# A strand-rich minibinder on the helix and strand face of an HNH endonuclease

The surface covered here is mixed. One target strand offers leucines and an isoleucine, a neighbouring helix offers lysines and aromatic rings, and a second helix, near the C-terminus, adds another ring, a lysine and asparagines. The target is the HNH endonuclease from Bacillaceae, possibly one domain of it, and the binder is a 79-residue minibinder. Both the complexes and the verdicts on binding are computed, read from predicted structures and the apparent quality of their interfaces; nothing is measured.

Target sequence: MDERLLVASHIKPWSKSNNRERLDVNNGLLLCPNHDALFDKGHISFEKDGLLLISNSLDKYSKIFLNTNETMKIDLKVEQQKYMKWHRDNLFKIMNNTIINKLAIE

Starting binder sequence: MSFLERQGYTLLEETKDREAYEKQLSEDGRLQAGVTVTRDKKTGDRIANINYLEERRYDDSGDPYWVLIAVQRLKLPEQ

Predicted starting complex, target first:
Amino acid sequence: MDERLLVASHIKPWSKSNNRERLDVNNGLLLCPNHDALFDKGHISFEKDGLLLISNSLDKYSKIFLNTNETMKIDLKVEQQKYMKWHRDNLFKIMNNTIINKLAIE
Amino acid sequence: MSFLERQGYTLLEETKDREAYEKQLSEDGRLQAGVTVTRDKKTGDRIANINYLEERRYDDSGDPYWVLIAVQRLKLPEQ
């Protein structure tokens, strides 16, 4: 059995959630600390089928060292899908496209 | 030259605890493998953890992202 620690965190951030969403157990995901930190920042997310999405904002070494050990995907419950869609659309897509950063640079 | 390098992998980083490699698996670069090699502390075996990554886009003009489409864990042969 693995010694890895798992961290529970909100899928839709607490600061962006209403009171119902903050108390919804389905607005939660268990991830190891490294994945949790990346998820919270929008550097990774998950597709509807649970496959891991990796932002182009991560350097190439991070893609190699993202070791899921035994899984390349998670089991997303139907009740979690709306929160994960929010995460993809509002954190991951923005971070991945770097549109805000590209506009600031240009 | 390591076994993985003889198999076409490029060494990206080596520390005392691990090695990292990559290999382009398709001509267009949209399929890649990333490998982390560590030692099993119980057996001393060299263990490769392989991430298979597929490049995708939301549309033709969007920035690419990577999907981890498969993983593999295997024991490397002795060098």

In the starting model, the binder's fifth strand runs beside target strand residues Leu51 to Ile54. Binder Trp66 and Leu68 pair with it backbone to backbone, while binder Val67 packs on target Leu51 and Leu53. Binder strands 1 to 3 face target Tyr61, Ile64 and Phe65 on the first helix, and binder Tyr58 and Tyr65 reach the second helix at target Lys93 and Phe92. This design is the first reference; each mutant is compared with the reference current at that point.

## Strand pairing and the polar positions beside it

The first mutant carries L68I and I69V, both in binder strand 5. Leu68 packs on target Leu52 and Met72 as well as pairing with Leu52; Ile69 only grazes Met72. Predicted binding is reduced, and the reference stays. The model places neither new side chain reliably. Both substitutions remain hydrophobic, so a change of shape may matter more than polarity, but the two are not separated.

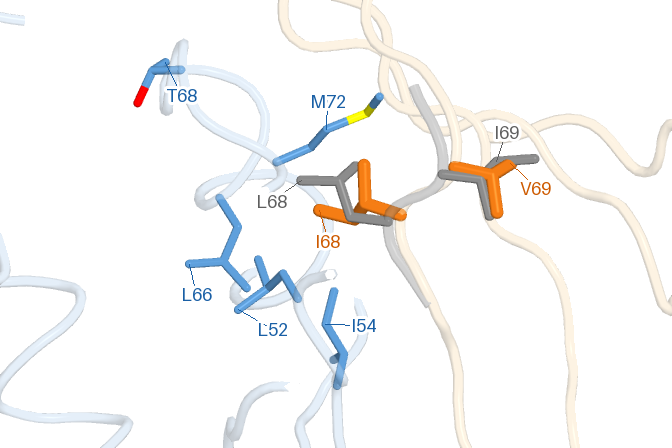
Substitutions L68I and I69V near target Leu52 and Met72, with old side chains gray, new ones orange and target residues blue. Each close-up shows one of several predicted models, with close polar atoms joined by dashes; some don't hold up in repeat predictions, and the text doesn't count them.

The next mutant is Q32E. Gln32, in binder strand 3, has no lasting contact with the target. Predicted affinity increases, and Q32E enters the reference. Glu32 forms a salt bridge with target Lys63, a pairing of opposite charges that neutral glutamine cannot make and the probable source of the gain.

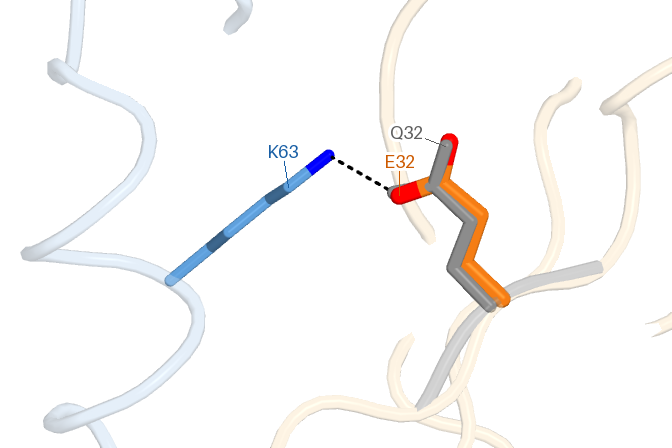
Substitution Q32E beside target Lys63.

N51F changes binder strand 4, where the Asn51 side chain hydrogen-bonds to the backbone of target Lys63, Ile64 and Leu66. Predicted affinity decreases, so Asn51 is kept. Phe51 packs on target Thr68 instead. Its hydrocarbon ring cannot replace the amide's hydrogen bonds, which likely explains the loss.

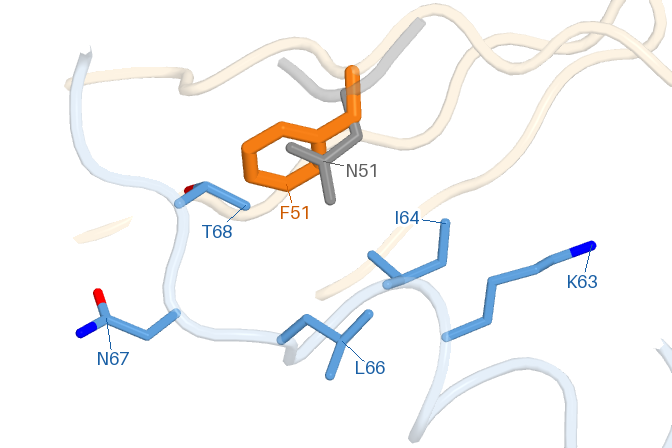
Substitution N51F near target Lys63, Ile64, Leu66 and Thr68.

## The leucine strand, the lysines and the aromatic contacts

L12I, V67D and L68K are introduced together. Leu12, in binder strand 1, packs on target Lys60 and Tyr61; Val67 covers target Leu51 and Leu53; Leu68 pairs with Leu52 and packs on Leu52 and Met72. Predicted binding is greatly reduced, and the reference is unchanged. No dependable contacts can be read for the new residues. Placing charges at 67 and 68 against hydrophobic target side chains is a plausible cause, though L12I may contribute.

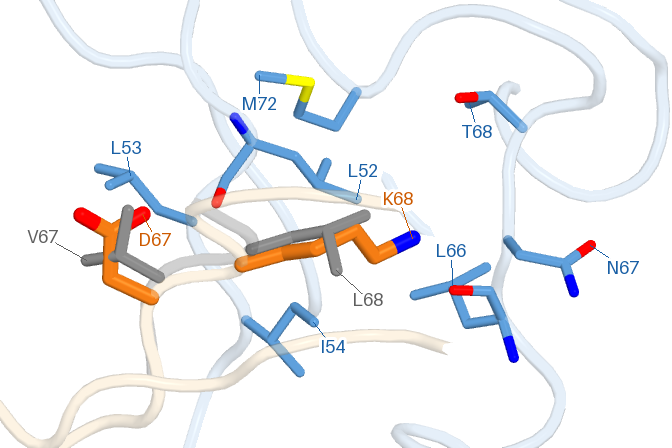
Substitutions V67D and L68K, laid onto the reference pose, near target Leu51's neighbours Leu52 and Leu53 and near Met72.

Another mutant combines E13M, E32P and Y65W. Glu13 lightly touches target Tyr61 and Phe65, Glu32 holds its salt bridge with Lys63, and Tyr65 packs on target Leu53 and Phe92. Predicted affinity decreases sharply; none of the substitutions is retained. The new side chains have no trustworthy placement. Proline has no charge with which to hold Lys63, a likely part of the problem, but the shares of the three changes remain unknown.

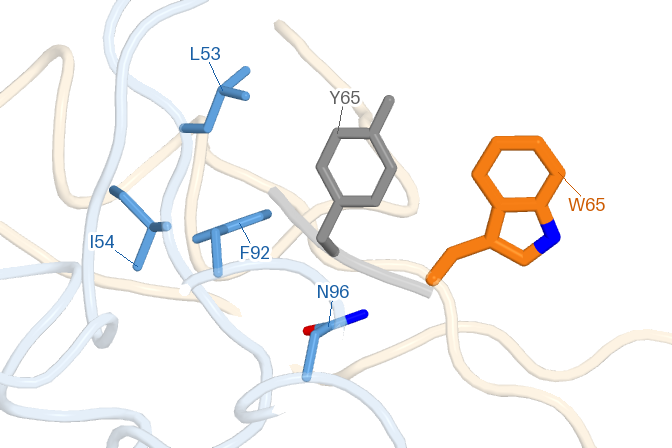
Substitution Y65W, laid onto the reference pose, near target Leu53 and Phe92.

E22D and L53F come next, in binder strands 2 and 4. Glu22 only brushes target Lys60 and Ile64, while Leu53 packs on target Lys63. Predicted binding is improved, and both substitutions join the reference. Asp22 now forms a salt bridge with Lys60, and Phe53 packs on both Ile54 and Lys63. Added charge pairing and a larger hydrophobic surface could each help; the mutant does not say which matters more. Asn51 also shifts a hydrogen bond from the backbone of Lys63 to that of Asn67.

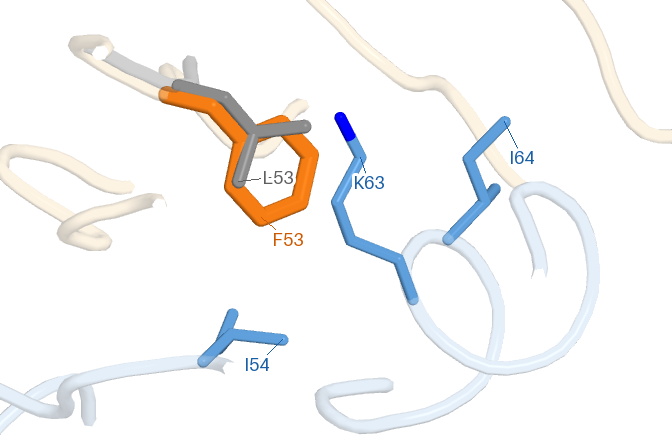
Substitution L53F near target Ile54, Lys63 and Ile64.

In the mutant with L12R, N49L and Y65L, the original Leu12 packs on target Lys60 and Tyr61, Asn49 on Thr68 and Asn69, and Tyr65 on Phe92. Predicted affinity falls by a wide margin, leaving the reference as it was. Arg12 still packs on Tyr61 but brings a like charge close to Lys60, a plausible source of repulsion. Leu49 moves to target Asn67 and Glu70, whereas Leu65 keeps its contact with Phe92. The combined result cannot be assigned to one position.

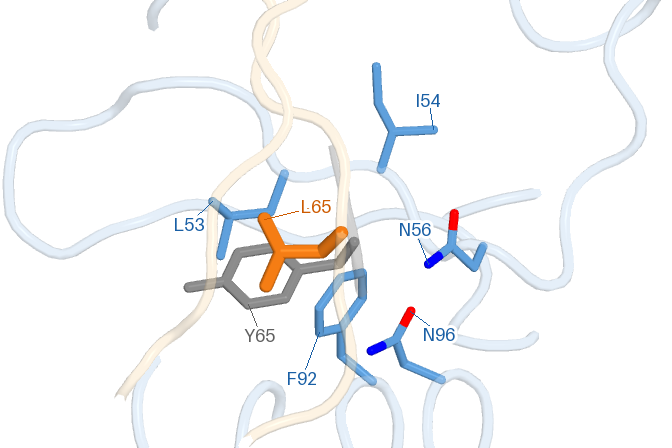
Substitution Y65L near target Leu53 and Phe92.

## The rim by the second helix, and binder strand 1

D63E lengthens an acidic side chain in binder strand 5. Asp63 makes only light contact with target Asn96 and Asn97. Predicted binding is unchanged, and the reference keeps aspartate. Glu63 touches the same two residues just as lightly, which fits the neutral result. A hydrogen bond from Asn51 to the target's Asn67 disappears without visible cost.

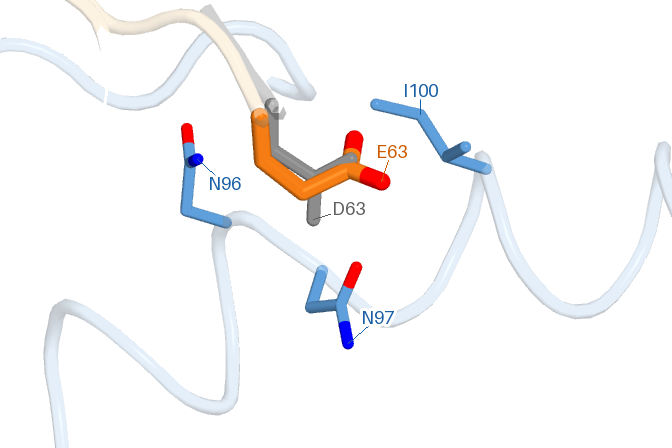
Substitution D63E near target Asn96 and Asn97.

D63E returns alongside T15N and S61T. Thr15, in binder strand 1, and Ser61, in a loop, have no steady target contact; Asp63 grazes Asn96 and Asn97. Predicted affinity neither rises nor falls appreciably, and the reference stands. Glu63 now packs on target Asn97 and hydrogen-bonds to Thr98, while Thr61 just reaches Lys93. Elsewhere, Asn51 and Trp66 each lose a hydrogen bond, to the backbone of Asn67 and to Asn56 respectively. Gains and losses may offset each other.

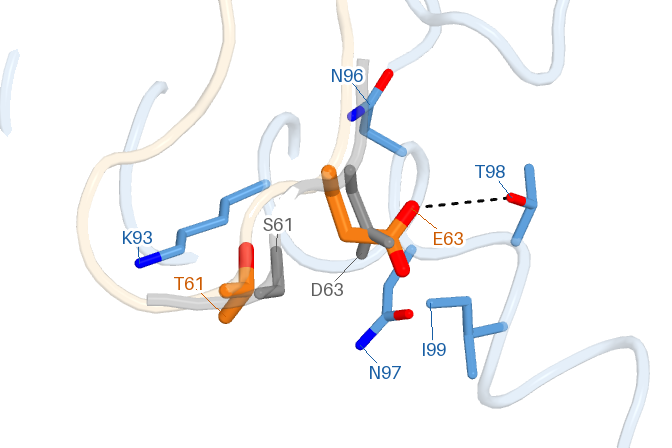
Substitutions S61T and D63E near target Lys93, Asn97 and Thr98.

T15N is also examined alone, at a position where threonine has no steady contact with the target. Predicted binding is unchanged, so threonine remains. Asn15 makes no steady contact either, consistent with a site that has little direct influence on the interface.

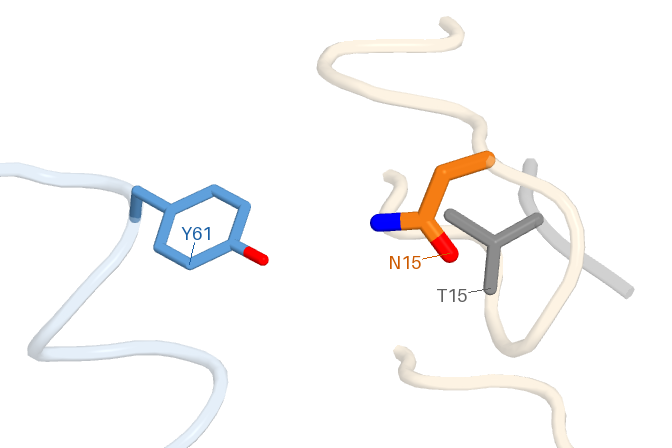
Substitution T15N, with target Tyr61 shown.

## Packing along the central strands

L12Y, N49S and V67W alter three contacting positions at once: Leu12 on target Lys60 and Tyr61, Asn49 on Thr68 and Asn69, and Val67 on Leu51 and Leu53. Predicted binding is severely reduced, and the reference holds. The predicted complex is too uncertain to show what the new side chains touch. Tryptophan's much greater bulk at 67 may be hard to accommodate, but the other two changes are not excluded.

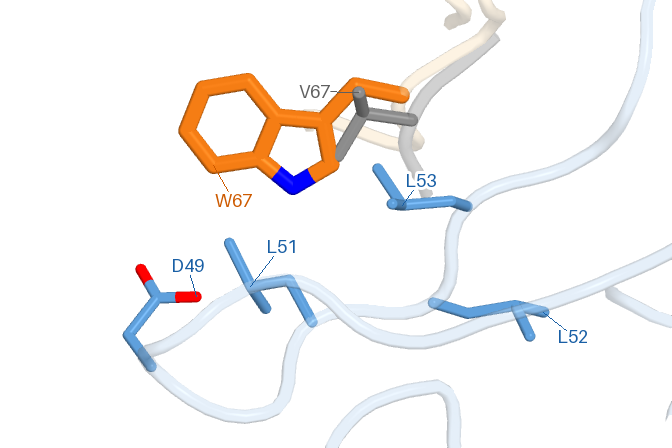
Substitution V67W near target Leu51, Leu52 and Leu53.

E32K, F53V and V67A affect the salt bridge to target Lys63, the packing of Phe53 on Ile54 and Lys63, and that of Val67 on Leu51 and Leu53. Predicted affinity drops strongly; the reference is untouched. Lys32 has no steady partner, Val53 only skims Ile54, and Ala67 makes slight contact with Leu52 and Leu53. Lost charge pairing and smaller hydrophobic side chains together offer a reasonable explanation, without ranking the three.

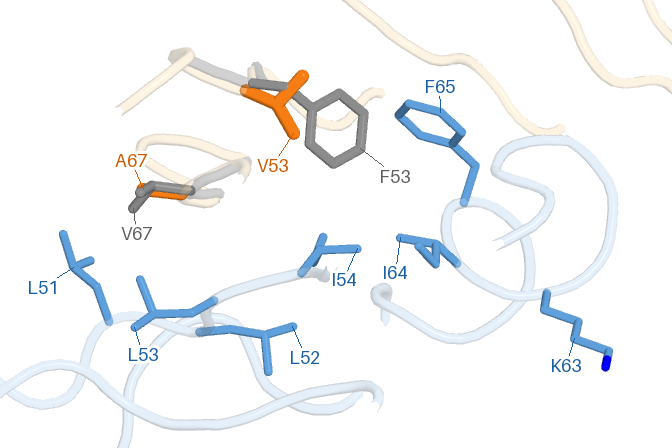
Substitutions F53V and V67A near target Leu51, Leu53, Ile54 and Lys63.

N49L, F53E and R73H form the following mutant. Asn49 packs on target Thr68 and Asn69, Phe53 on Ile54 and Lys63, and Arg73 lightly touches Asn69. Predicted binding is again reduced by a large amount, and the reference persists. The new contacts cannot be resolved. Glutamate is a poor match for hydrophobic Ile54, although its charge could suit Lys63, so the cause stays open.

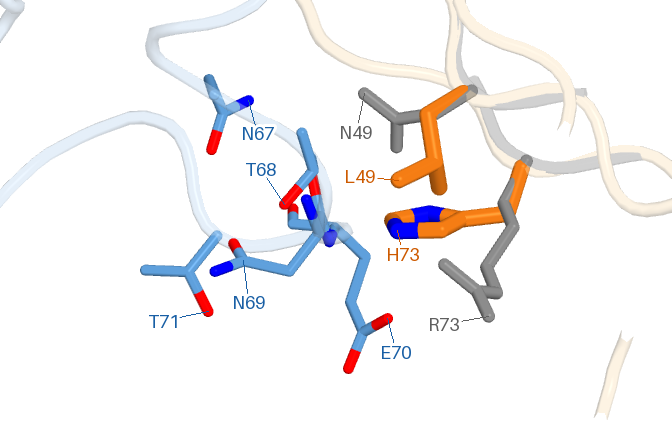
Substitutions N49L and R73H, laid onto the reference pose, near target Thr68 and Asn69.

F53L and L68M are milder in chemistry. Phe53 packs on target Ile54 and Lys63; Leu68 pairs with Leu52 and packs on Leu52, Asn67 and Met72. Predicted affinity decreases, and neither substitution is adopted. Met68 preserves the contacts of Leu68, but Leu53 keeps only Lys63. The smaller side chain at 53 is therefore a possible cause, though a salt bridge between binder Asp60 and target Lys93 is lost too.

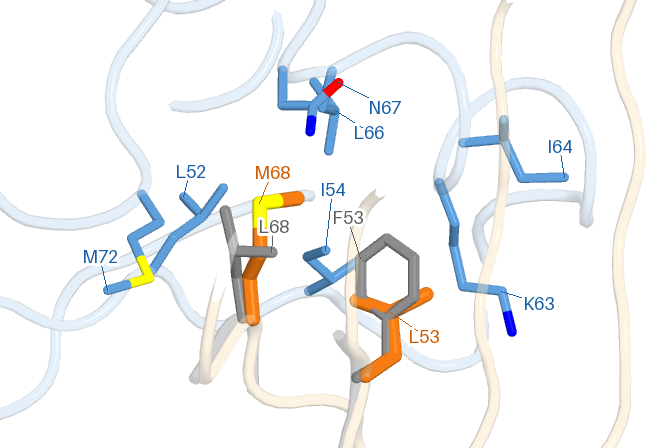
Substitutions F53L and L68M near target Leu52, Ile54, Lys63 and Met72.

## The phenylalanine patches and the leucine pocket

R18W acts in binder strand 2, where Arg18 packs on target Phe65. Predicted binding is unchanged, and arginine stays. Trp18 packs on the same ring, so the essential contact appears to survive the exchange. Hydrogen bonds from Asn51 to Asn67 vanish, again without a clear effect.

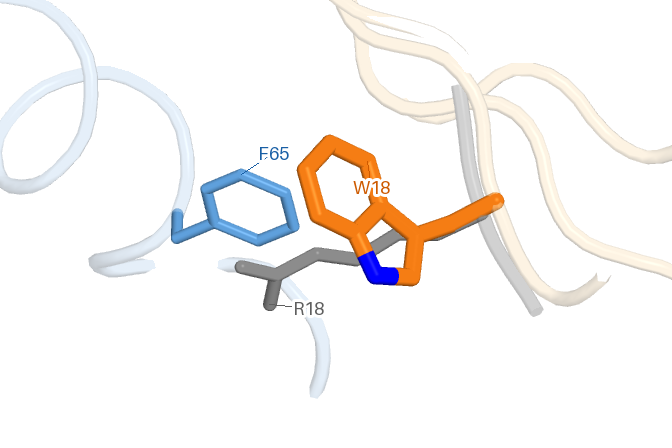
Substitution R18W beside target Phe65.

Y58F removes a hydroxyl from binder strand 4, where Tyr58 packs on target Lys93. Predicted affinity is essentially the same, and tyrosine is retained. Phe58 packs on Phe92, Lys93 and Asn96. The aromatic ring remains, and the hydroxyl seems dispensable.

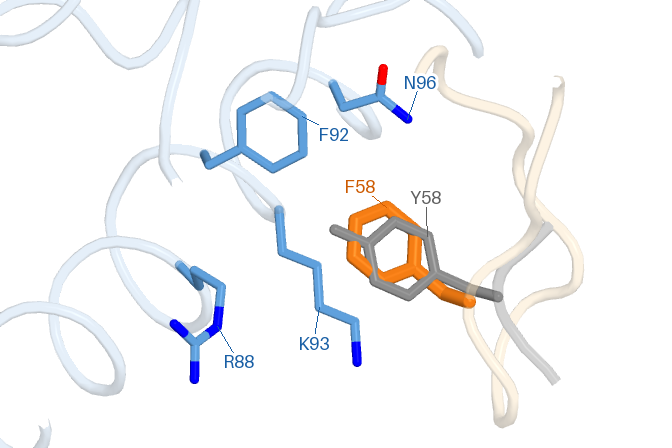
Substitution Y58F near target Phe92, Lys93 and Asn96.

V67H tests position 67 by itself, replacing the valine that packs on target Leu51 and Leu53. Predicted affinity decreases greatly, so valine is kept. The model gives no reliable position for His67. A larger, more polar ring probably suits this leucine-lined site poorly, and here the loss does belong to a single substitution.

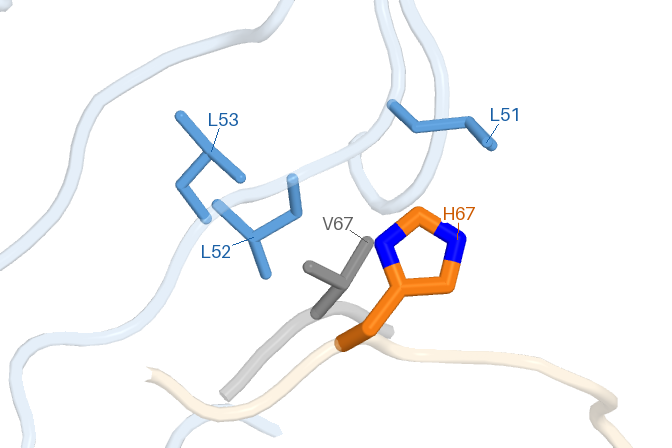
Substitution V67H near target Leu51, Leu52 and Leu53.

R18V revisits the arginine that packs on target Phe65. Predicted binding is unchanged, and the reference stays as it is. Val18 also packs on Phe65. Hydrophobic contact with the ring evidently can come from quite different side chains, and the positive charge does not appear necessary.

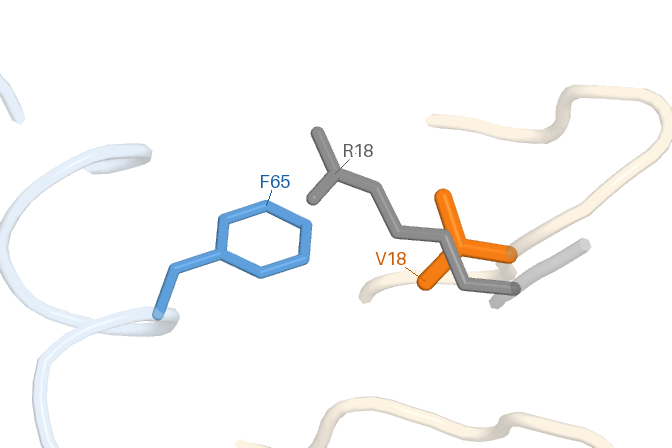
Substitution R18V beside target Phe65.

## The edge facing Lys60, Tyr61 and Phe65

E13M, T15N and D22E are combined. Glu13 packs on target Tyr61 and Phe65, Thr15 has no steady contact, and Asp22 forms the salt bridge with Lys60. Predicted affinity increases, and all three substitutions enter the reference. Met13 covers the same two aromatic residues, Asn15 remains without a steady contact, and Glu22 preserves the salt bridge. An uncharged side chain may suit the rings better than glutamate. T15N alone is neutral, but E13M and D22E are not separated, and several hydrogen bonds elsewhere are lost.

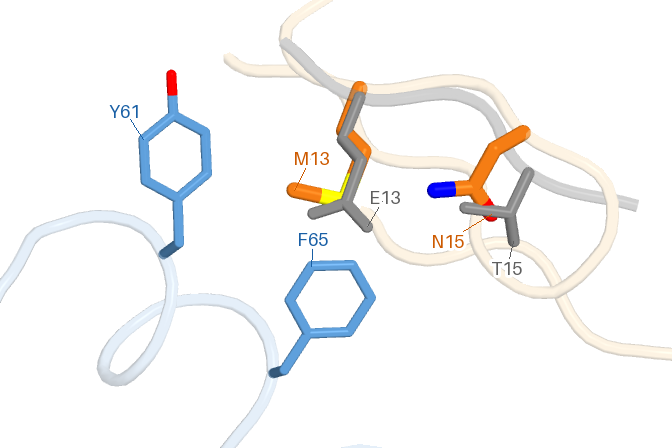
Substitutions E13M and T15N near target Tyr61 and Phe65.

## The assembled interface

This mutant is the best design overall, with predicted binding far better than the start. It differs from the starting binder by E13M, T15N, Q32E and L53F; position 22 is glutamate once more.

Final binder sequence: MSFLERQGYTLLMENKDREAYEKQLSEDGRLEAGVTVTRDKKTGDRIANINYFEERRYDDSGDPYWVLIAVQRLKLPEQ

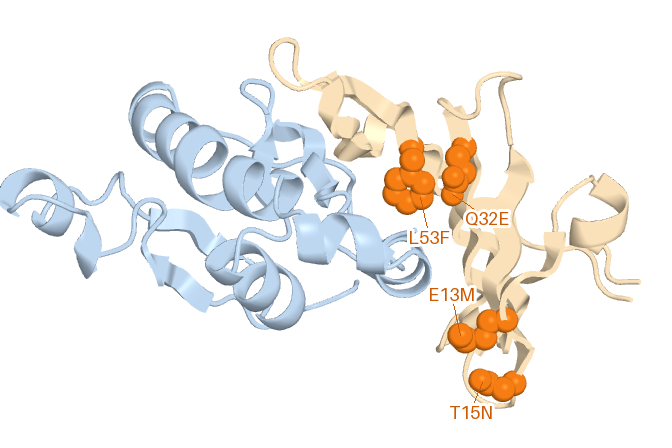
The whole final complex, with the target pale blue, the binder pale orange and side chains that differ from the start as orange spheres.

## What this target wants from a binder

The predictions favor a hydrophobic strand against target residues Leu51 to Ile54. Valine at binder position 67 has the firmest support: histidine alone is very costly, and aspartate, tryptophan and alanine all appear in much weaker combinations. Leucine at 68 and phenylalanine at 53 are also favored, although their replacements are always tested with other changes.

Around the first helix, the lysines call for acidic partners. Glutamate at 32, facing Lys63, is supported by a single substitution; an acid at 22, facing Lys60, is supported only in combination. Adding positive charge near either lysine is best avoided. Position 13 can carry methionine over Tyr61 and Phe65, while position 18 accepts arginine, tryptophan or valine, provided contact with Phe65 remains.

Asparagine at 51 is preferred to phenylalanine for its polar side chain, though its individual hydrogen bonds come and go without consistent effect. An aromatic residue at 58 serves the second helix, with or without a hydroxyl. Leucine at 12, asparagine at 49 and tyrosine at 65 are prudent choices, but their separate contributions remain unresolved. Positions 15 and 63 tolerate the changes tried and offer little predicted leverage.